User: The target is a BTB domain-containing protein from Physalacriaceae, possibly just one domain of it: MSSLSRHLPPTMDFTEQPPITTADPPFNDASDLADLVIRTSDNVDFFVHRAFLLLRSPSSFFRHVVYGSHHTEEKGGLPVLEVVEDSATFKSILLFCYPYDTPEFASVEQFSAVGMTLDKYCMDHAFERFIQTVVASPLIMKQPLRVFAVAVANGWKVLGETAARNTLGVPLDGVESDVKELDGISARHLQRLLNYHKRCGKTTQIW

The starting binder is a nanobody: DVQLVESGGGLVQPGGSLRLSCAASESIASVKWMAWYRQGPGEQRELVAVILLNGVTGYADSVKGRFTISRDNAKNMVYLLMSNLRPEDTAVYYCNRLEEPPWGQGTQVTVSS

Predicted structure:
Amino acid sequence: MSSLSRHLPPTMDFTEQPPITTADPPFNDASDLADLVIRTSDNVDFFVHRAFLLLRSPSSFFRHVVYGSHHTEEKGGLPVLEVVEDSATFKSILLFCYPYDTPEFASVEQFSAVGMTLDKYCMDHAFERFIQTVVASPLIMKQPLRVFAVAVANGWKVLGETAARNTLGVPLDGVESDVKELDGISARHLQRLLNYHKRCGKTTQIW
Amino acid sequence: DVQLVESGGGLVQPGGSLRLSCAASESIASVKWMAWYRQGPGEQRELVAVILLNGVTGYADSVKGRFTISRDNAKNMVYLLMSNLRPEDTAVYYCNRLEEPPWGQGTQVTVSS
């Protein structure tokens, strides 16, 4: 019998609430003049500076948070804003707003979540940096059909055009072409890609 | 409360430089951040530079590498050094804390050949 159990209320259910944790650097320090806490869906608190959100998201949803005075929760005297995104997604969004190096994306799922969230919050300047990051990423070369499908489903024209060119290096009729991201586009979108491949096939004849 | 008076604007050729000044009526020594905004004709006011109390700075992408914000807390002054100016930098420039009224009258910067 441990002494810890003697101090706990008998009716406490310690499996009920996941603990709130603090984000990794550079978003972990309240004393770094942070003025807002963003709490993600997985209960991670990010200490952020509203000025950087405004610099890269001047017309975004977060502009309204700067003017909001009705907060139901504070942490250390800072207002807490809850968001529906998880901490991995939100960290990437913040890196596009801050004067740090942009994140590298390890998977199509990761960049898709980040891009859709930037779109949702109308973060136009950060979104442009996001597009350039994906265009320069190995993912668009290694998995171009998945990137194409995500881009077309979301109306991201620059990314979609770049990904379509990169699909010329992969077969569209193999087992690896059966990617779930195609569920997000129309058959007409896929037909246009197939026609693009046919036109490029007809033009590759040399000699 | 705190009145902010902008000065140092003027007419300048493309590629030129200007230094804007912002004088505060009260101490800014405890103000977490000070900022410069600009507003072109028919446009919304846009944040272009920020400096935090600890000296960290941030810039809009459109001015990064060309503009430098600084603050002198002892003199209650904020500055914006603008270099390599372009016609699209033409605007009324304002300093402010965090989009907090009242706004000053601003200072006009015109970049024209």

Where do they meet?

Model: The site combines helical target residues, including Ala51, Phe52, Leu54, Leu55, Arg56 and Tyr67, with loop residues such as Asp32, Leu33 and His49. The nanobody uses all three CDR loops, plus framework Leu47 against target Leu54 and Leu55. Its Asp61 forms a salt bridge with target Arg56, while its Lys64 puts a like charge nearby.

Numbering is sequential along each chain, with no antibody scheme. All structures and outcomes here are predictions, with no measured affinity behind them. Each variant swaps binder residues and is compared with the working design, the best so far.

User: What do Val50→Leu and Leu52→Pro do in CDR2?

Model: Val50 rests against target Ala51, and Leu52 against target His49. The variant underperforms in silico, and its pose is uncertain. Leucine may crowd a snug spot, or proline may distort the loop; paired swaps leave the cause open. The starting sequence remains the working design.

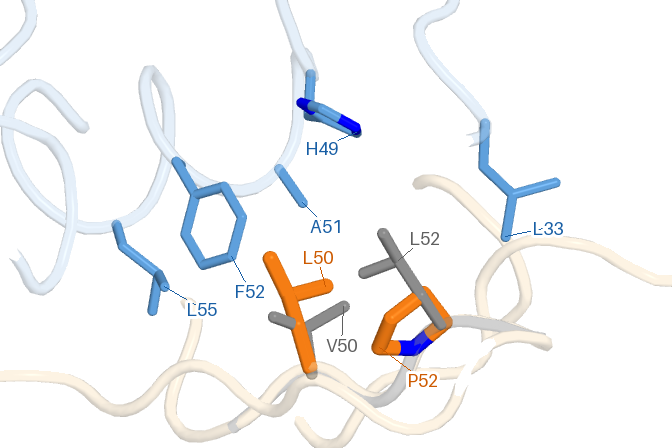
Val50→Leu and Leu52→Pro are overlaid on the earlier pose near target His49 and Ala51, with old side chains gray, new ones orange and target residues blue. Only one of the repeated predictions is pictured each time, with dashes for its possible hydrogen bonds; the description keeps to bonds found in a majority of the models.

User: How about Tyr59→His in CDR2 with Leu98→Phe in CDR3?

Model: Tyr59 grazes target Leu55 and Arg56, while Leu98 lightly touches target Asp35, Arg50, Leu54 and Val66. In silico, this pair underperforms and is dropped. No reliable pose emerges, though a rigid ring at 98 might fit poorly among those partly charged neighbors.

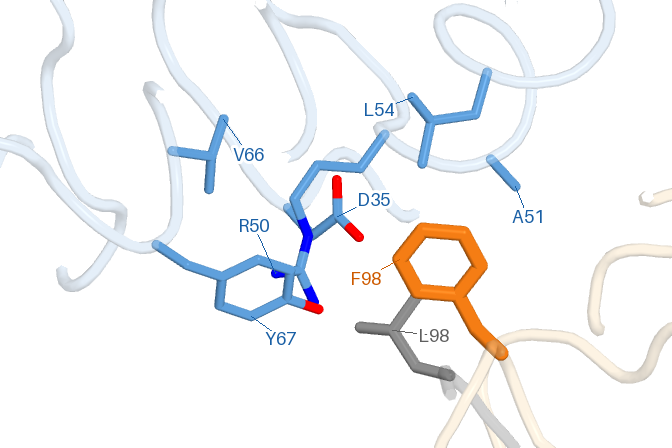
Leu98→Phe is shown with target Asp35, Arg50, Leu54 and Val66.

User: And Asn54→Tyr with Gly58→Glu, both in CDR2?

Model: Asn54 hydrogen-bonds to target Asp32 and leans on target Leu33. Gly58 just brushes target Phe52 and Leu55. The combination underperforms in silico, so neither swap stays. Its placement is unresolved, but tyrosine may be too bulky to stand in for the small amide.

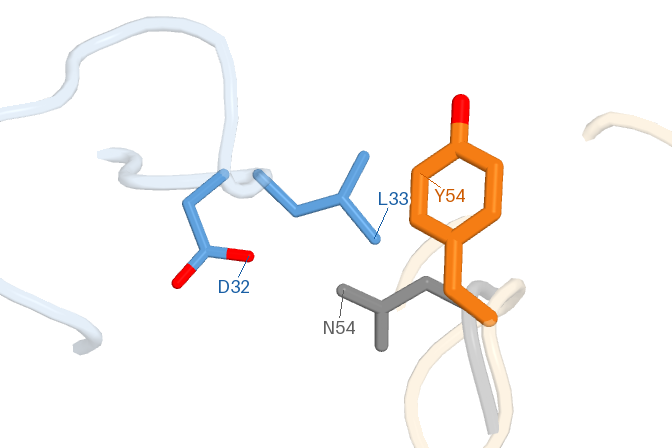
Asn54→Tyr is laid onto the earlier pose beside target Asp32 and Leu33.

User: What about Gly58→Leu and Leu98→Trp?

Model: Both original residues make only light contact, Gly58 near target Phe52 and Leu98 near target Arg50. Enlarging them gives a variant that underperforms in silico and is set aside. It has no dependable pose; the added bulk may exceed the room available.

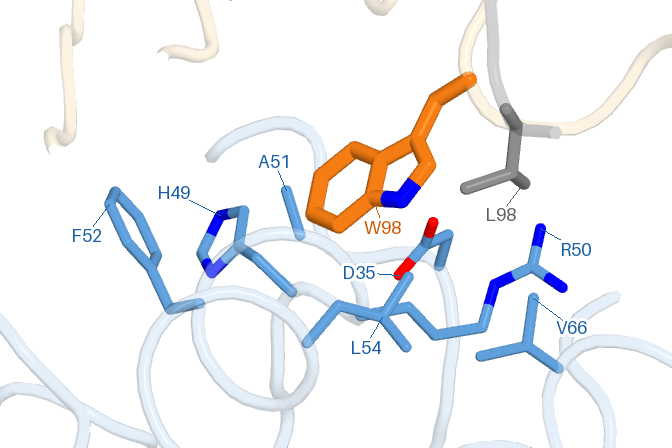
Leu98→Trp appears on the earlier pose among target Asp35, Arg50 and Leu54.

User: Suppose Asn54→Leu comes with Glu99→Met.

Model: Asn54 has its hydrogen bond to target Asp32, and Glu99 in CDR3 both hydrogen-bonds to and lies against target Tyr67. The result underperforms in silico and is discarded. New contacts cannot be read with confidence, but replacing two polar groups with hydrophobic ones plausibly sacrifices hydrogen bonding.

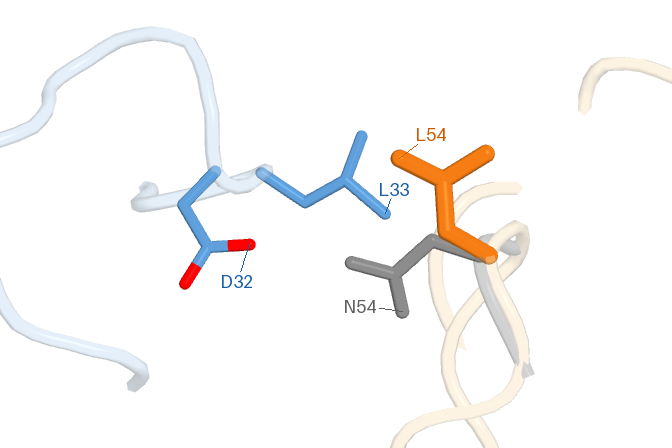
Asn54→Leu is superimposed on the earlier pose next to target Asp32 and Leu33.

User: How do Leu52→Gln and Leu98→Asp fare?

Model: Leu52 sits on target His49, and Leu98 skims the patch around target Asp35 and Arg50. Together the swaps underperform in silico, leaving the working design as it is. The pose is unclear. Glutamine may weaken hydrophobic packing, or the short aspartate may place its charge awkwardly.

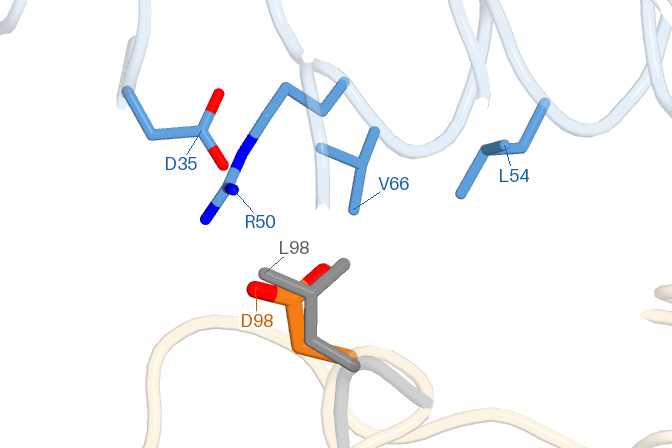
Leu98→Asp is set on the earlier pose with target Asp35, Arg50 and Leu54.

User: What happens with Trp33→Val and Asn54→Trp?

Model: Trp33 in CDR1 covers target Ala51, and Asn54 meets target Asp32 and Leu33. This variant underperforms in silico and goes no further. No trustworthy arrangement is predicted, but valine probably cannot fill the space of an indole ring, and tryptophan may crowd position 54.

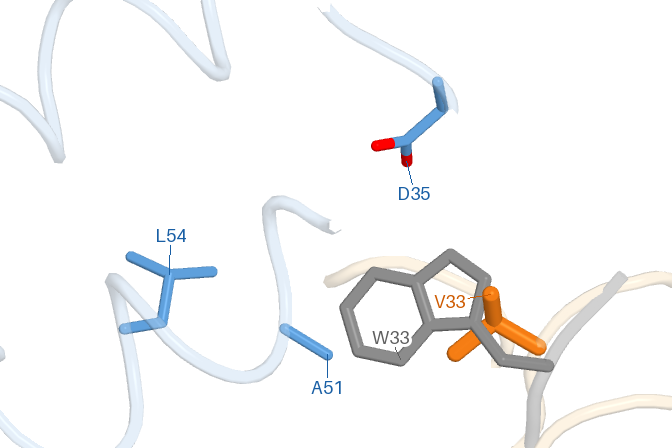
Trp33→Val is overlaid on the earlier pose near target Asp35, Ala51 and Leu54.

User: And Gly58→Thr with Glu99→Asp?

Model: Gly58 lies at the edge of target Phe52 and Leu55, while Glu99 bonds to target Tyr67. The working design stays, because the variant underperforms in silico. Its geometry is uncertain. Aspartate keeps the charge at 99 but is one carbon shorter, which may cost it reach.

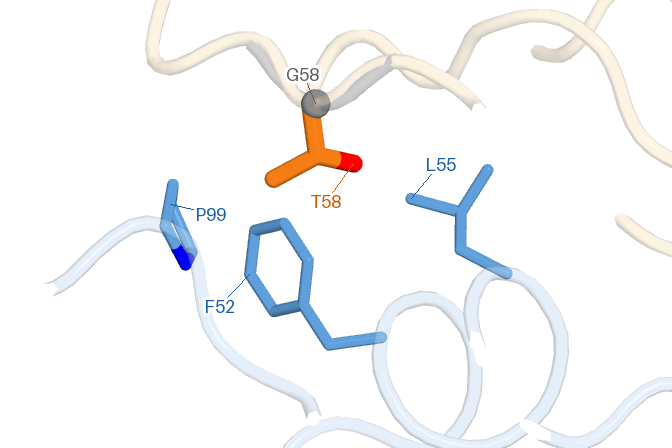
Gly58→Thr is placed on the earlier pose by target Phe52, Leu55 and Pro99.

User: What comes of Val50→Trp and Tyr59→Phe?

Model: Val50 contacts target Ala51, and Tyr59 makes glancing contact with target Leu55 and Arg56. The pair underperforms in silico and is not kept. With no settled pose, the reason is a guess, but fitting tryptophan into a valine's space seems more disruptive than losing a hydroxyl.

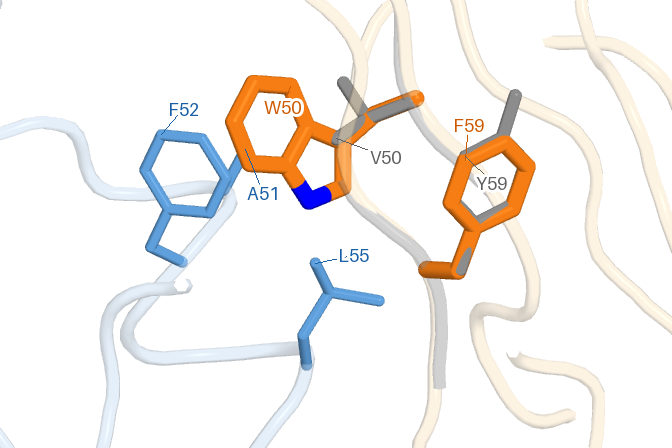
Val50→Trp and Tyr59→Phe are drawn on the earlier pose with target Ala51, Phe52 and Leu55.

User: What if Asn54→Tyr is paired with Gly58→Ile?

Model: Asn54 engages target Asp32 and Leu33, and Gly58 only grazes target Phe52 and Leu55. In silico the variant underperforms, so it is left behind. It cannot be placed reliably. Both variants containing Tyr54 lose ground, but both also alter 58, so tyrosine cannot be singled out.

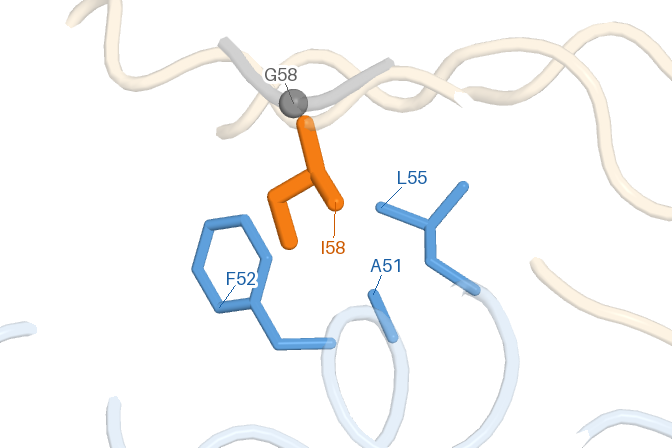
Gly58→Ile is modelled on the earlier pose beside target Ala51, Phe52 and Leu55.

User: How about Leu53→Ile and Gly58→Lys?

Model: Leu53 in CDR2 nestles against target Leu33, and Gly58 skirts target Phe52 and Leu55. These swaps underperform in silico and are both dropped. The pose is doubtful, though lysine would bring positive charge toward target Arg56, and isoleucine branches differently from leucine.

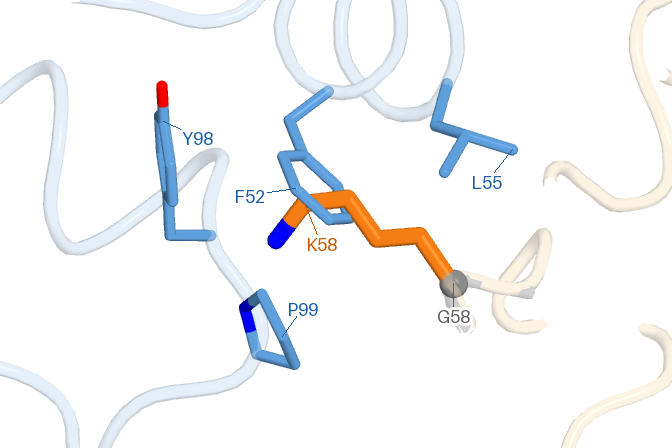
Gly58→Lys is laid over the earlier pose near target Phe52, Leu55 and Pro99.

User: And Leu52→Val with Gly58→Tyr?

Model: Leu52 presses on target His49, while Gly58 offers target Phe52 and Leu55 very little. The variant underperforms in silico, and the working design holds. No clear pose explains why; valine may fall short of its partner, or tyrosine may be too large.

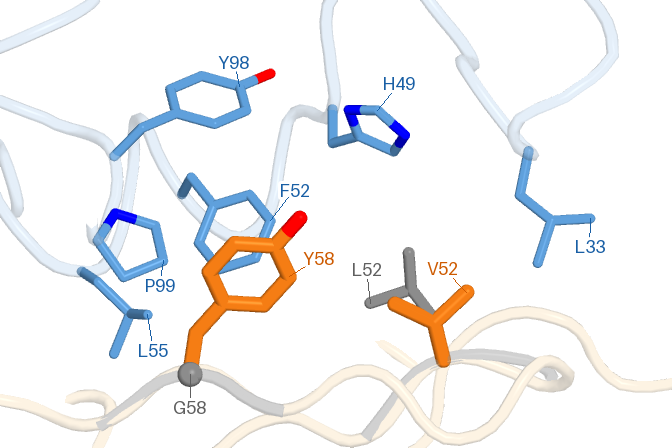
Gly58→Tyr and Leu52→Val appear on the earlier pose with target His49, Phe52 and Leu55.

User: What do Trp33→Lys and Glu99→Ala change?

Model: They replace the ring over target Ala51 and the hydrogen-bonding partner of target Tyr67. This combination underperforms in silico and is abandoned. Its contacts are unresolved, but lysine lacks a broad packing face and alanine lacks a polar side chain, so either could contribute.

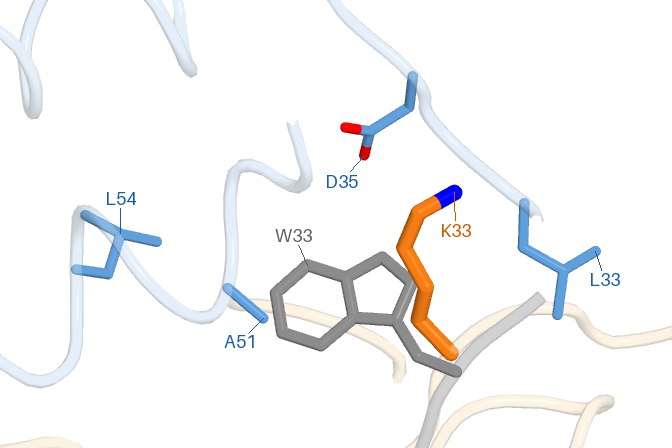
Trp33→Lys is superimposed on the earlier pose among target Asp35, Ala51 and Leu54.

User: What about Lys32→Ile in CDR1 with Val50→Tyr?

Model: Lys32 brushes target Leu33, Ala34 and Asp35, and Val50 sits against target Ala51. Neither swap is retained, as the variant underperforms in silico. There is no firm pose. Isoleucine removes a positive charge beside an acidic stretch, and tyrosine may overfill position 50.

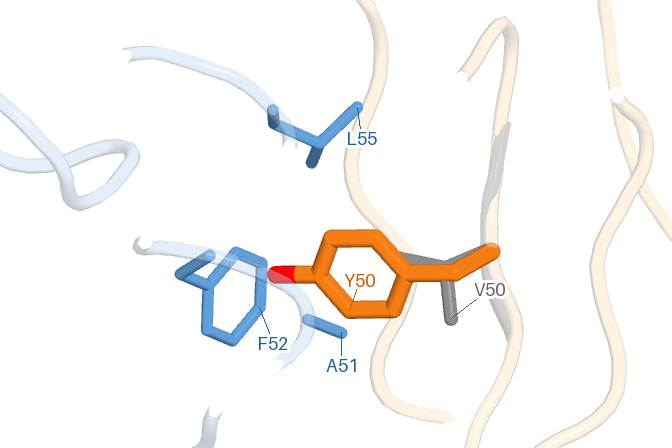
Val50→Tyr is set on the earlier pose by target Ala51, Phe52 and Leu55.

User: How do Gly58→Asn and Tyr59→Phe turn out?

Model: Gly58 lightly meets target Phe52 and Leu55, and Tyr59 does the same with target Leu55 and Arg56. The two underperform in silico, so the working design is unchanged. The binder's position is uncertain, and such faint original contacts do not explain the result.

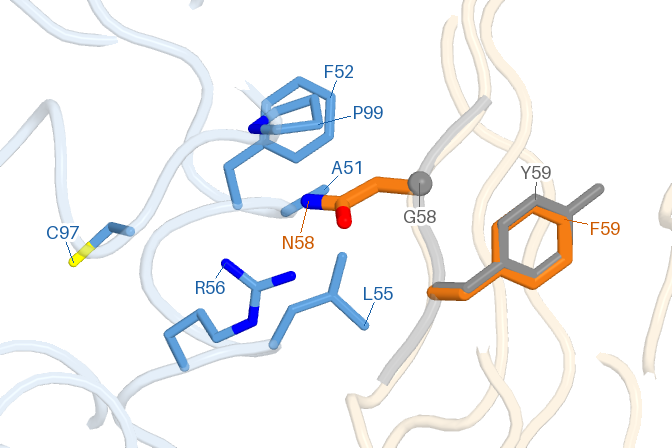
Gly58→Asn and Tyr59→Phe are overlaid on the earlier pose near target Phe52, Leu55 and Arg56.

User: And Val31→Thr with Gly58→Asp?

Model: Val31 in CDR1 has no consistent target contact, and Gly58 grazes target Phe52 and Leu55. This variant outperforms in silico by a wide margin and becomes the working design.

Thr31 still makes no steady contact. Asp58 packs against target Phe52, Leu55 and Pro99 and forms a salt bridge with target Arg56. Binder Val50 also picks up target Phe52, while binder Leu52 loses target His49.

A short acid may suit 58 by fitting the hydrophobic rim while pairing with the arginine. That would agree with the results for longer glutamate and neutral asparagine, but those came with other swaps, and Thr31 could contribute through loop shape.

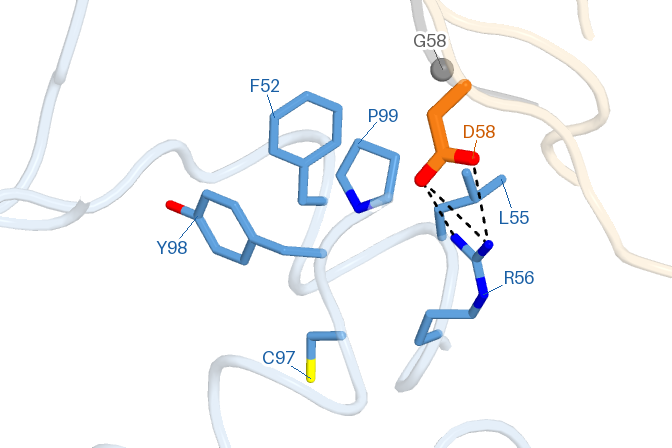
Gly58→Asp is shown with target Phe52, Leu55, Arg56 and Pro99.

User: What do Val56→Ile in CDR2 and Leu98→Glu do on that background?

Model: In the working design, Val56 only brushes target Phe52, while Leu98 now lies against target Arg50, Ala51 and Leu54. In silico the variant strongly outperforms it, and both swaps are carried forward.

Ile56 packs against target Phe52, and Glu98 makes a backbone hydrogen bond with target Arg50. Binder Trp33 gains packing with target Leu54 and loses it with target Asp35, though it has a hydrogen bond to that aspartate.

Isoleucine's extra carbon probably closes a gap. Glutamate may reach a polar partner that the shorter aspartate could not, although aspartate came in a different background. Neither swap can take the credit alone.

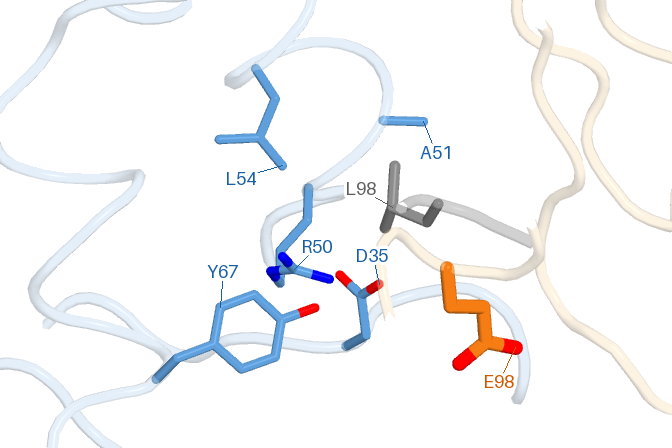
Leu98→Glu is shown among target Asp35, Arg50, Ala51 and Leu54.

User: What about Trp33→Tyr and Leu52→Trp?

Model: Trp33 hydrogen-bonds to target Asp35 and spreads across target Arg50, Ala51 and Leu54, while Leu52 now rests on target Phe52. The variant underperforms badly in silico and is dropped. No credible pose remains. Tyrosine may not reproduce the indole's shape and hydrogen bond, and tryptophan may crowd position 52.

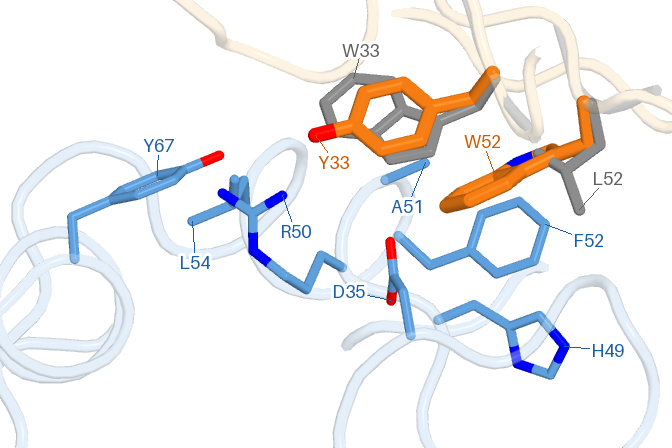
Trp33→Tyr and Leu52→Trp are drawn on the earlier pose with target Asp35, Arg50, Ala51 and Phe52.

User: Which design comes out best overall?

Model: The one carrying Val31→Thr, Val56→Ile, Gly58→Asp and Leu98→Glu. It far outperforms the start in silico, with a confidently predicted interface.

Its sequence is: DVQLVESGGGLVQPGGSLRLSCAASESIASTKWMAWYRQGPGEQRELVAVILLNGITDYADSVKGRFTISRDNAKNMVYLLMSNLRPEDTAVYYCNREEEPPWGQGTQVTVSS

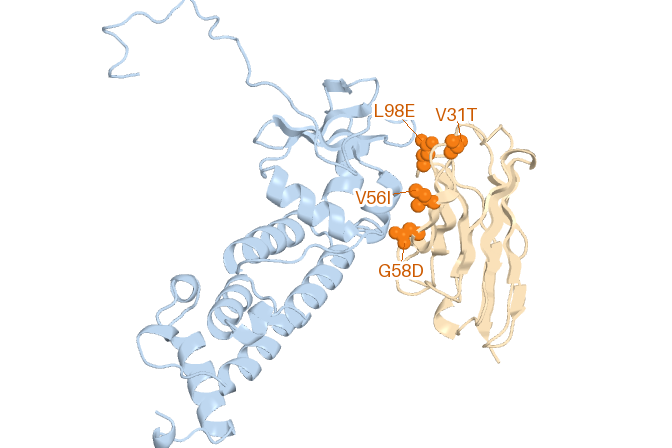
The whole complex has the target in pale blue, the binder in pale orange and the side chains that differ from the start as orange spheres.

User: So what does this target want from a binder?

Model: The predictions favor a close-fitting hydrophobic core bordered by well-placed polar groups. Binder Trp33 supplies a broad ring over target Arg50, Ala51 and Leu54, plus a hydrogen bond to target Asp35. Modest aliphatic side chains complete the core: binder Val50, Leu52 and Ile56 around target Phe52, and binder Leu47 on target Leu54 and Leu55.

At the border, they favor a short acid at binder 58 for target Arg56, and glutamates at binder 98 and 99. Glu98 has its backbone hydrogen bond with target Arg50, while Glu99 has a salt bridge to target Arg63 and a backbone hydrogen bond with target Tyr67. Binder Lys32 hydrogen-bonds to the backbone of target Asp32 and Ala34, and binder Leu53 and Asn54 cover target Leu33.

The predictions disfavor variants that replace binder Trp33, shorten or neutralize Glu99, put aromatic rings at binder 50, 52, 54, 58 or 98, or put lysine at 58. Since every swap came with a partner, these are leanings rather than proven rules for single positions.